The target is a rhodanese-related sulfurtransferase from Paenibacillus, possibly a single domain of the full protein.

Target sequence: MFTSVLIGLLVAVRQLWPLSNLQYVSGQEFKKLQIEFLDYKVVDIRDSSQFSSEPTNGTINISLGRLPYVWQKHITPGEHIFILSQGKFKTKKAARILLKRGFRNLYVIKS

The starting design is a 68-residue helical minibinder: SEEEEEEEALFDEQLALYDEIMEIAYNNGELYEEAMRLGDEAEKNAKNEEEMLEALKAILEIVKEKAQ

Folding the sequences together gives this model.
């Protein structure tokens, strides 16, 4: 019950806020949302060397420098895309790249 | 504000350069891998959006030259 209400609330807020297509969610909120979404991807924007040394389970590693080149091979604008936060600057830039490409269901998982 | 508009214009120009580079390098595997590596290096080293823009312009020149 509460999970469905949370999903409905997030969708409603997004539709009523046309200037923002980016939502911040906690790790706990993410766990609840991943149960509800049929199509979602989690993107880890660290360098491949960083990812190889400390991999994150269930994520797609696409470094920030490669994201604008290769996003089409990995993600589609209709999907729910969760970005693992890598600090304010990198995370904001990754979100701006995807927003410019037409992504409308973007989320940042807060650390 | 005027600063925000300039920053947005620089970002839009960067995205256009990424598209231009990829259009040349997409079907050349060696060039594709080099463009990827240079993009990673540029993102690591650039201190601001202007430096990133200059780095992308340099990558475009490299890709154009090697595509000939």
């Amino acid at each position: 019950m509460f999970t469905s209400v949370l999903i409905g609330l997030l969708v409603a807020v997004r539709q009523l806020w046309p200037l923002s297509n980016l939502q911040y969610v906690s790790g706990q909120e993410f766990k609840k949302l991943q149960i509800e979404f049929l199509d979602y991807k989690v993107v880890d924007i660290r360098d491949s060397s960083q990812f190889s040394s400390e991999p994150t389970n269930g994520t797609i590693n696409i470094s920030l420098g490669r994201l604008p080149y290769v996003w089409q091979k990995h993600i589609t604008p209709g999907e729910h895309i969760f970005i693992l936060s890598q600090g304010k600057f990198k995370t904001k830039k990754a979100a701006r790249i995807l927003l410019k490409r037409g992504f409308r269901n973007l989320y940042v998982i807060k650390s | 504000s005027e600063e925000e508009e300039e920053e947005e214009a620089l970002f839009d120009e960067q995205l256009a350069l990424y598209d231009e580079i990829m259009e040349i390098a997409y079907n050349n595997g060696e060039l594709y891998e080099e463009a990827m590596r240079l993009g990673d290096e540029a993102e690591k080293n650039a201190k601001n959006e202007e430096e990133m823009l200059e780095a992308l312009k340099a990558i475009l020149e490299i890709v154009k030259e090697k595509a000939q």

The site on the target has two parts. One joins loop residues D47 and S63 to R66 with the helical residues P68, Y69 and V70. The other is a largely basic helical face made of K90, K93, R96, I97, K100 and R101. All structures and effects on binding described here are computed, and none is measured. Each step edits the template, meaning the best design so far, and is compared with it. Edited positions always belong to the binder.

Step 1 combines E7N and D40Y, which greatly reduce predicted affinity for the target. In the template, E7 on helix 1 only grazes target R96. D40 on helix 2 hydrogen-bonds to target S63 and rests against R66, close to the like charge of D47. The variant cannot be placed reliably. A tyrosine ring may be too bulky beside this loop, but the two edits are not separated.

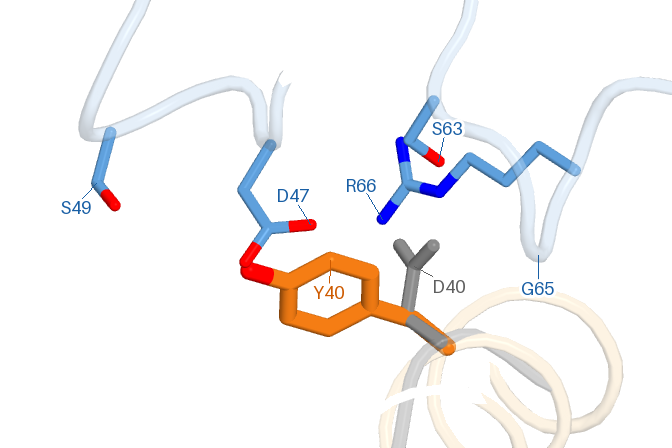
D40Y laid onto the template's pose near target D47, S63 and R66, with the old side chain gray, the new one orange and target residues blue. Here and below, any dashes link polar atoms that lie close in one sampled model; only those that persist from model to model count as bonds in the text.

Step 2 is Q14I, and with it in place the target is predicted to be engaged less well than by the template. Q14 on helix 1 makes only marginal contact with target K93, and the variant's position is uncertain. A branched, nonpolar side chain may be a poor neighbor for the lysine.

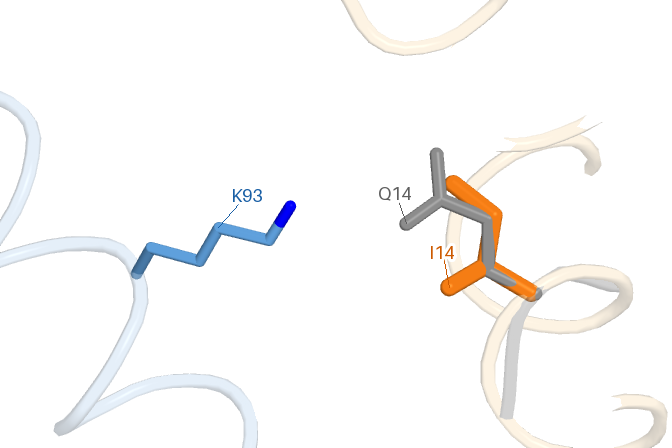
Q14I laid onto the template's pose beside target K93.

Step 3 is M22N. In silico, its affinity declines relative to the template. M22 on helix 1 lies against the ring of target Y69, and the asparagine variant has no dependable binding mode. The shorter, polar side chain probably cannot cover an aromatic surface as methionine does.

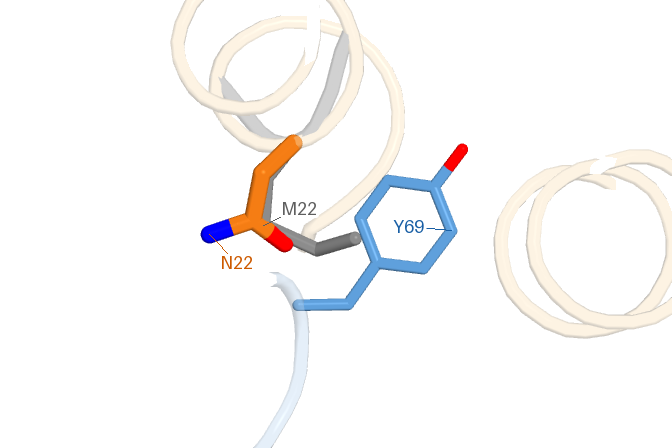
M22N laid onto the template's pose at target Y69.

Step 4 pairs Y32I with D40Q on helix 2, which strongly disfavors modelled binding. Y32 sits at the edge of the interface by target V70 and K73, while D40 holds the hydrogen bond to S63. No clear complex emerges. Both designs that remove D40's charge near target D47 have fared badly, so that repulsion may matter less than the aspartate's fit, though each carries a second edit.

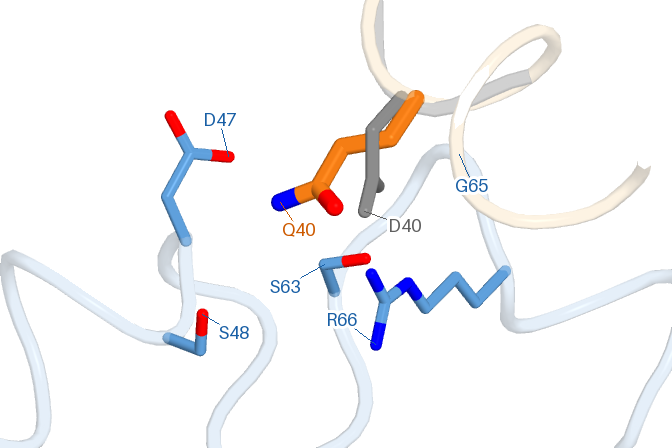
D40Q laid onto the template's pose near target D47, S63 and R66.

Step 5, the M36L substitution, enhances predicted affinity. M36 on helix 2 nestles against target R66, Y69 and V70, and L36 keeps the same partners. The gain therefore plausibly comes from fit: leucine is similarly hydrophobic but has fewer conformations to give up on binding. M36L enters the template.

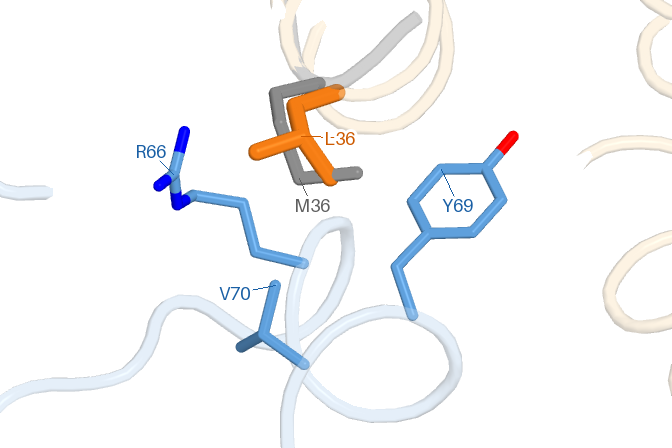
M36L against target R66, Y69 and V70.

Step 6 is Y32F, with which the modelled binder engages the target less well. In the current template, Y32 hydrogen-bonds to target K73, whereas F32 lacks the hydroxyl and only brushes Y69. Elsewhere, binder F11 loses its packing with target K100, binder E43 loses its packing with target K93, and binder D40 is no longer close to target D47. Binder Q14 gains a hydrogen bond to K93. With changes this widespread, the decline cannot be pinned on the lost hydrogen bond alone.

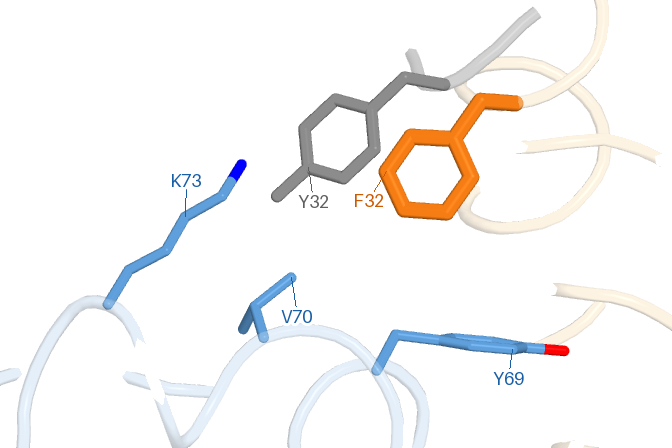
Y32F near target Y69, V70 and K73.

Step 7 combines I21V and A35E, and computed affinity falls far below the template's. I21 on helix 1 leans on target Y69, and A35 on helix 2 lies just within reach of the same ring. The variant's placement is unresolved. Valine removes nonpolar surface and glutamate brings a charge near the ring, so either could spoil this patch.

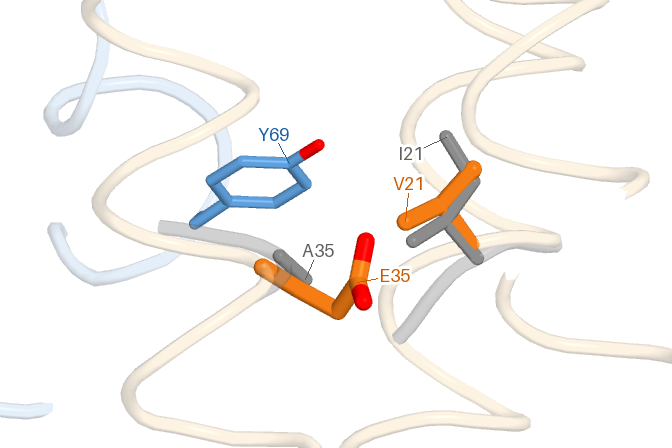
I21V and A35E laid onto the template's pose around target Y69.

Step 8 is Q14S, which favors predicted binding. The glutamine's faint contact with target K93 disappears, and serine makes no lasting contact of its own, so the contacts do not explain the gain. Taken with Q14I, the result suggests that a small polar residue suits this position better than a larger one. Q14S is carried forward.

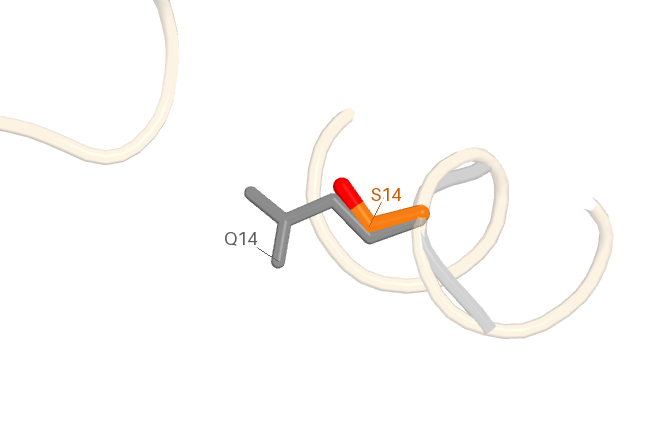
Q14S with the old binder laid onto the new pose, where no target residue is close enough to be drawn.

Step 9 brings E7N, E8Q and E43D, which together sharply reduce predicted affinity. E7 has no persistent partner in this template, but E8 forms a salt bridge with target K100. E43 on helix 2 lies along target L64 and G65 and pairs with K93. The variant does not settle into a reliable complex. Neutralizing E8 and shortening E43 could each weaken the hold on the basic face, and their shares are unknown.

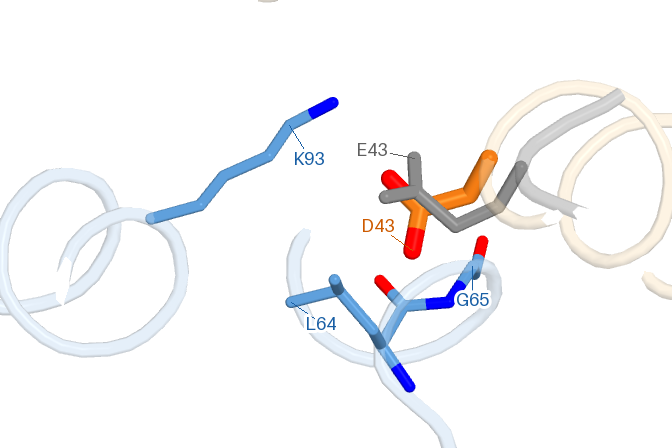
E43D laid onto the template's pose near target L64, G65 and K93.

Step 10 makes G39N, K44R and N45K on helix 2, and the target is predicted to be engaged far less well. The original residues contribute little directly: G39 skims target G65 and Y69, K44 skims target D47, and N45 has no regular partner. The variant's pose is uncertain. Added bulk at 39 or added positive charge near a basic site could be responsible.

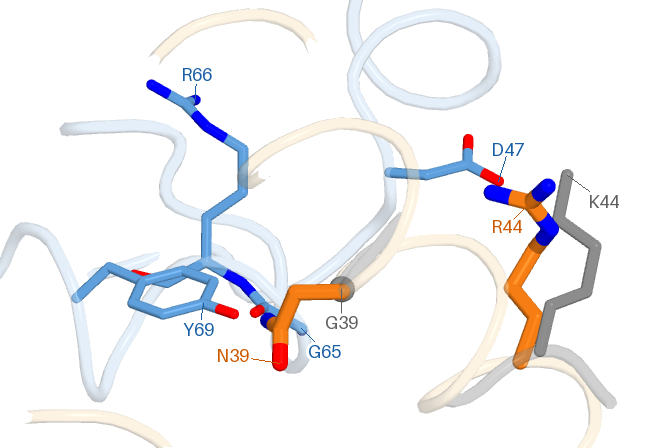
G39N and K44R laid onto the template's pose near target D47, G65, R66 and Y69.

Step 11 pairs D12E with G39N. In silico, affinity drops steeply relative to the template. D12 forms a salt bridge with target K100, which glutamate could in principle keep, but no trustworthy structure shows whether it does. G39N is shared with the previous step, which points suspicion at that edit.

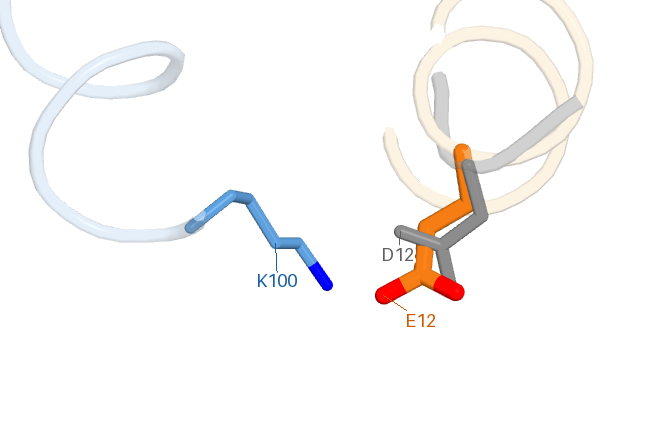
D12E laid onto the template's pose beside target K100.

Step 12 is G39N alone, which strongly disfavors computed binding and leaves the complex ill defined. This edit is thus enough to account for the two preceding losses, which say little about their other edits. Glycine probably lets helix 2 approach target G65 and Y69 closely, leaving no room for asparagine. A residue with little contact can still matter through the space it leaves.

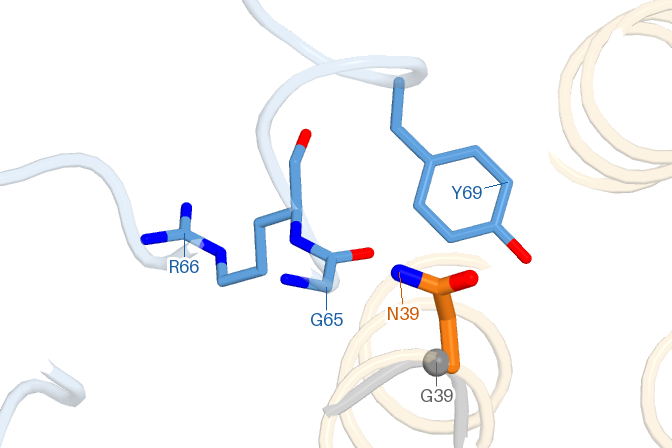
G39N laid onto the template's pose near target G65, R66 and Y69.

Step 13 combines D12E, L15A and D19E on helix 1, greatly lowering predicted affinity. D12 and D19 form salt bridges with target K100 and R101 respectively, and L15 between them rests on K100. The new contacts cannot be read with confidence. Both acidic edits keep their charge, so the loss of leucine's nonpolar surface is a plausible cause, although the longer reach of D19E could also matter.

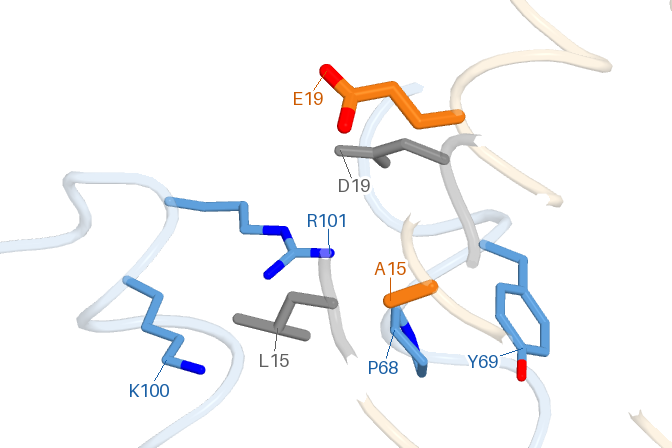
L15A and D19E near target P68, Y69, K100 and R101.

Step 14 pairs Y32M with L56T, and the target is predicted to be engaged better than by the template. M32 gives up the tyrosine's hydrogen bond to target K73 and finds no stable partner. On helix 3, T56 remains at the fringe of target Y69, as L56 was. The contacts offer no reason for the gain, and neither edit can be credited alone. The K73 bond is evidently dispensable in this combination. Both edits join the template.

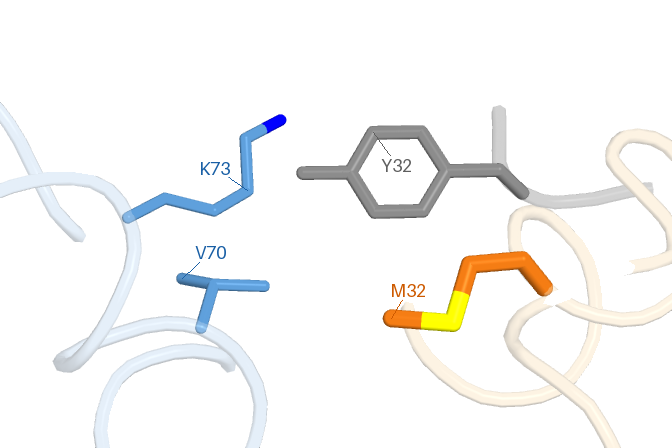
Y32M near target V70 and K73.

Step 15 makes E7H and L15D, and computed affinity declines sharply. In this template, E7 forms a salt bridge with target R96. L15 lies against target K100 and R101, and its backbone hydrogen-bonds to R101. The variant has no well-defined placement. Aspartate might seem to suit such basic neighbors, but as with L15A, the result suggests that their long aliphatic stems want a nonpolar partner. Losing the E7 charge may contribute too.

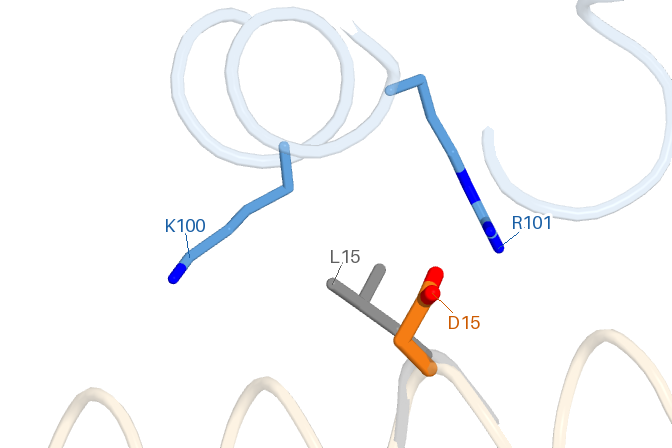
L15D laid onto the template's pose at target K100 and R101.

Step 16 brings L10A, D12E and M52E, which together favor modelled binding. Position 10 has no sustained target contact before or after, and E12 keeps the salt bridge to target K100. On helix 3, E52 is only loosely near target K93, like the methionine it replaces. Binder E43 loses both its packing and its salt bridge with K93. Extra negative charge near the basic face may help, but no edit is isolated. D12E, present in two earlier losses, is tolerated here, and all three edits are kept.

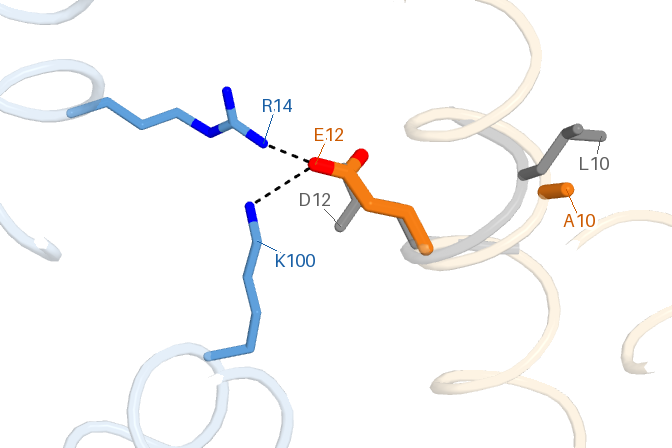
D12E and L10A near target R14 and K100.

Step 17 combines F11Y, Y18E and K44E, which markedly reduce predicted affinity. F11 sits among target R96, I97 and K100, Y18 covers target P68 and Y69, and K44 is peripheral, near target D47. The variant cannot be positioned with confidence. Adding a hydroxyl at one nonpolar contact and replacing the ring at another with a charge are both plausible causes.

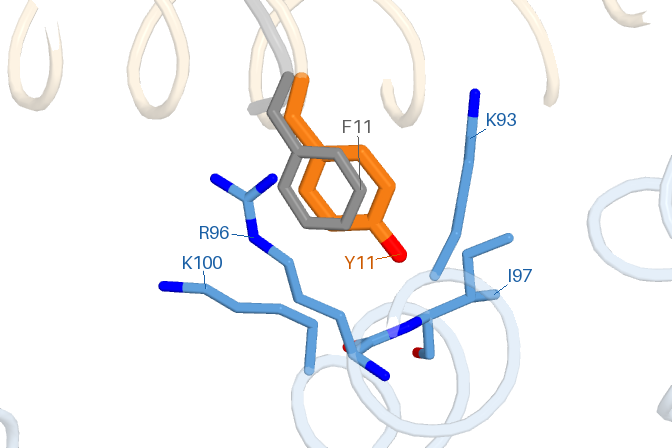
F11Y laid onto the template's pose among target K93, R96, I97 and K100.

The best design overall is the one from step 16, carrying L10A, D12E, Q14S, Y32M, M36L, M52E and L56T. Its predicted binding is far better than that of the starting design, and its interface is modelled with confidence.

Final sequence: SEEEEEEEAAFEESLALYDEIMEIAYNNGELMEEALRLGDEAEKNAKNEEEELEATKAILEIVKEKAQ

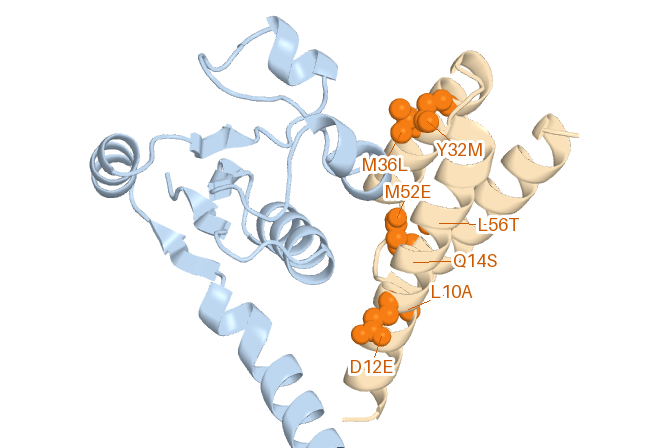
The final complex, with the target pale blue, the binder pale orange and the side chains that differ from the start as orange spheres.

The predictions favor a binder that surrounds target Y69 with nonpolar side chains. Binder Y18, I21, M22 and L36 do this, with Y18 also covering target P68 and L36 reaching target R66 and V70. Leucine is preferred to methionine at 36, and methionine to asparagine at 22. Next to the target loop, the favored arrangement keeps glycine at binder position 39, D40 against target S63 and R66, and E43 along target L64 and G65.

On the basic face, the predictions favor nonpolar contacts flanked by acids. Binder F11 and L15 lie on target I97 and the stems of R96, K100 and R101. Binder E7, E8, E12, D19 and E49 supply salt bridges to target K93, R96, K100 and R101, while binder position 14 does best with a small serine.

The clearest edits to avoid are G39N, M22N, Q14I and Y32F, each of which lowers predicted binding by itself. Shrinking or charging the nonpolar contacts, replacing D40 and neutralizing the helix 1 acids also look unfavorable, though that evidence comes from combined edits.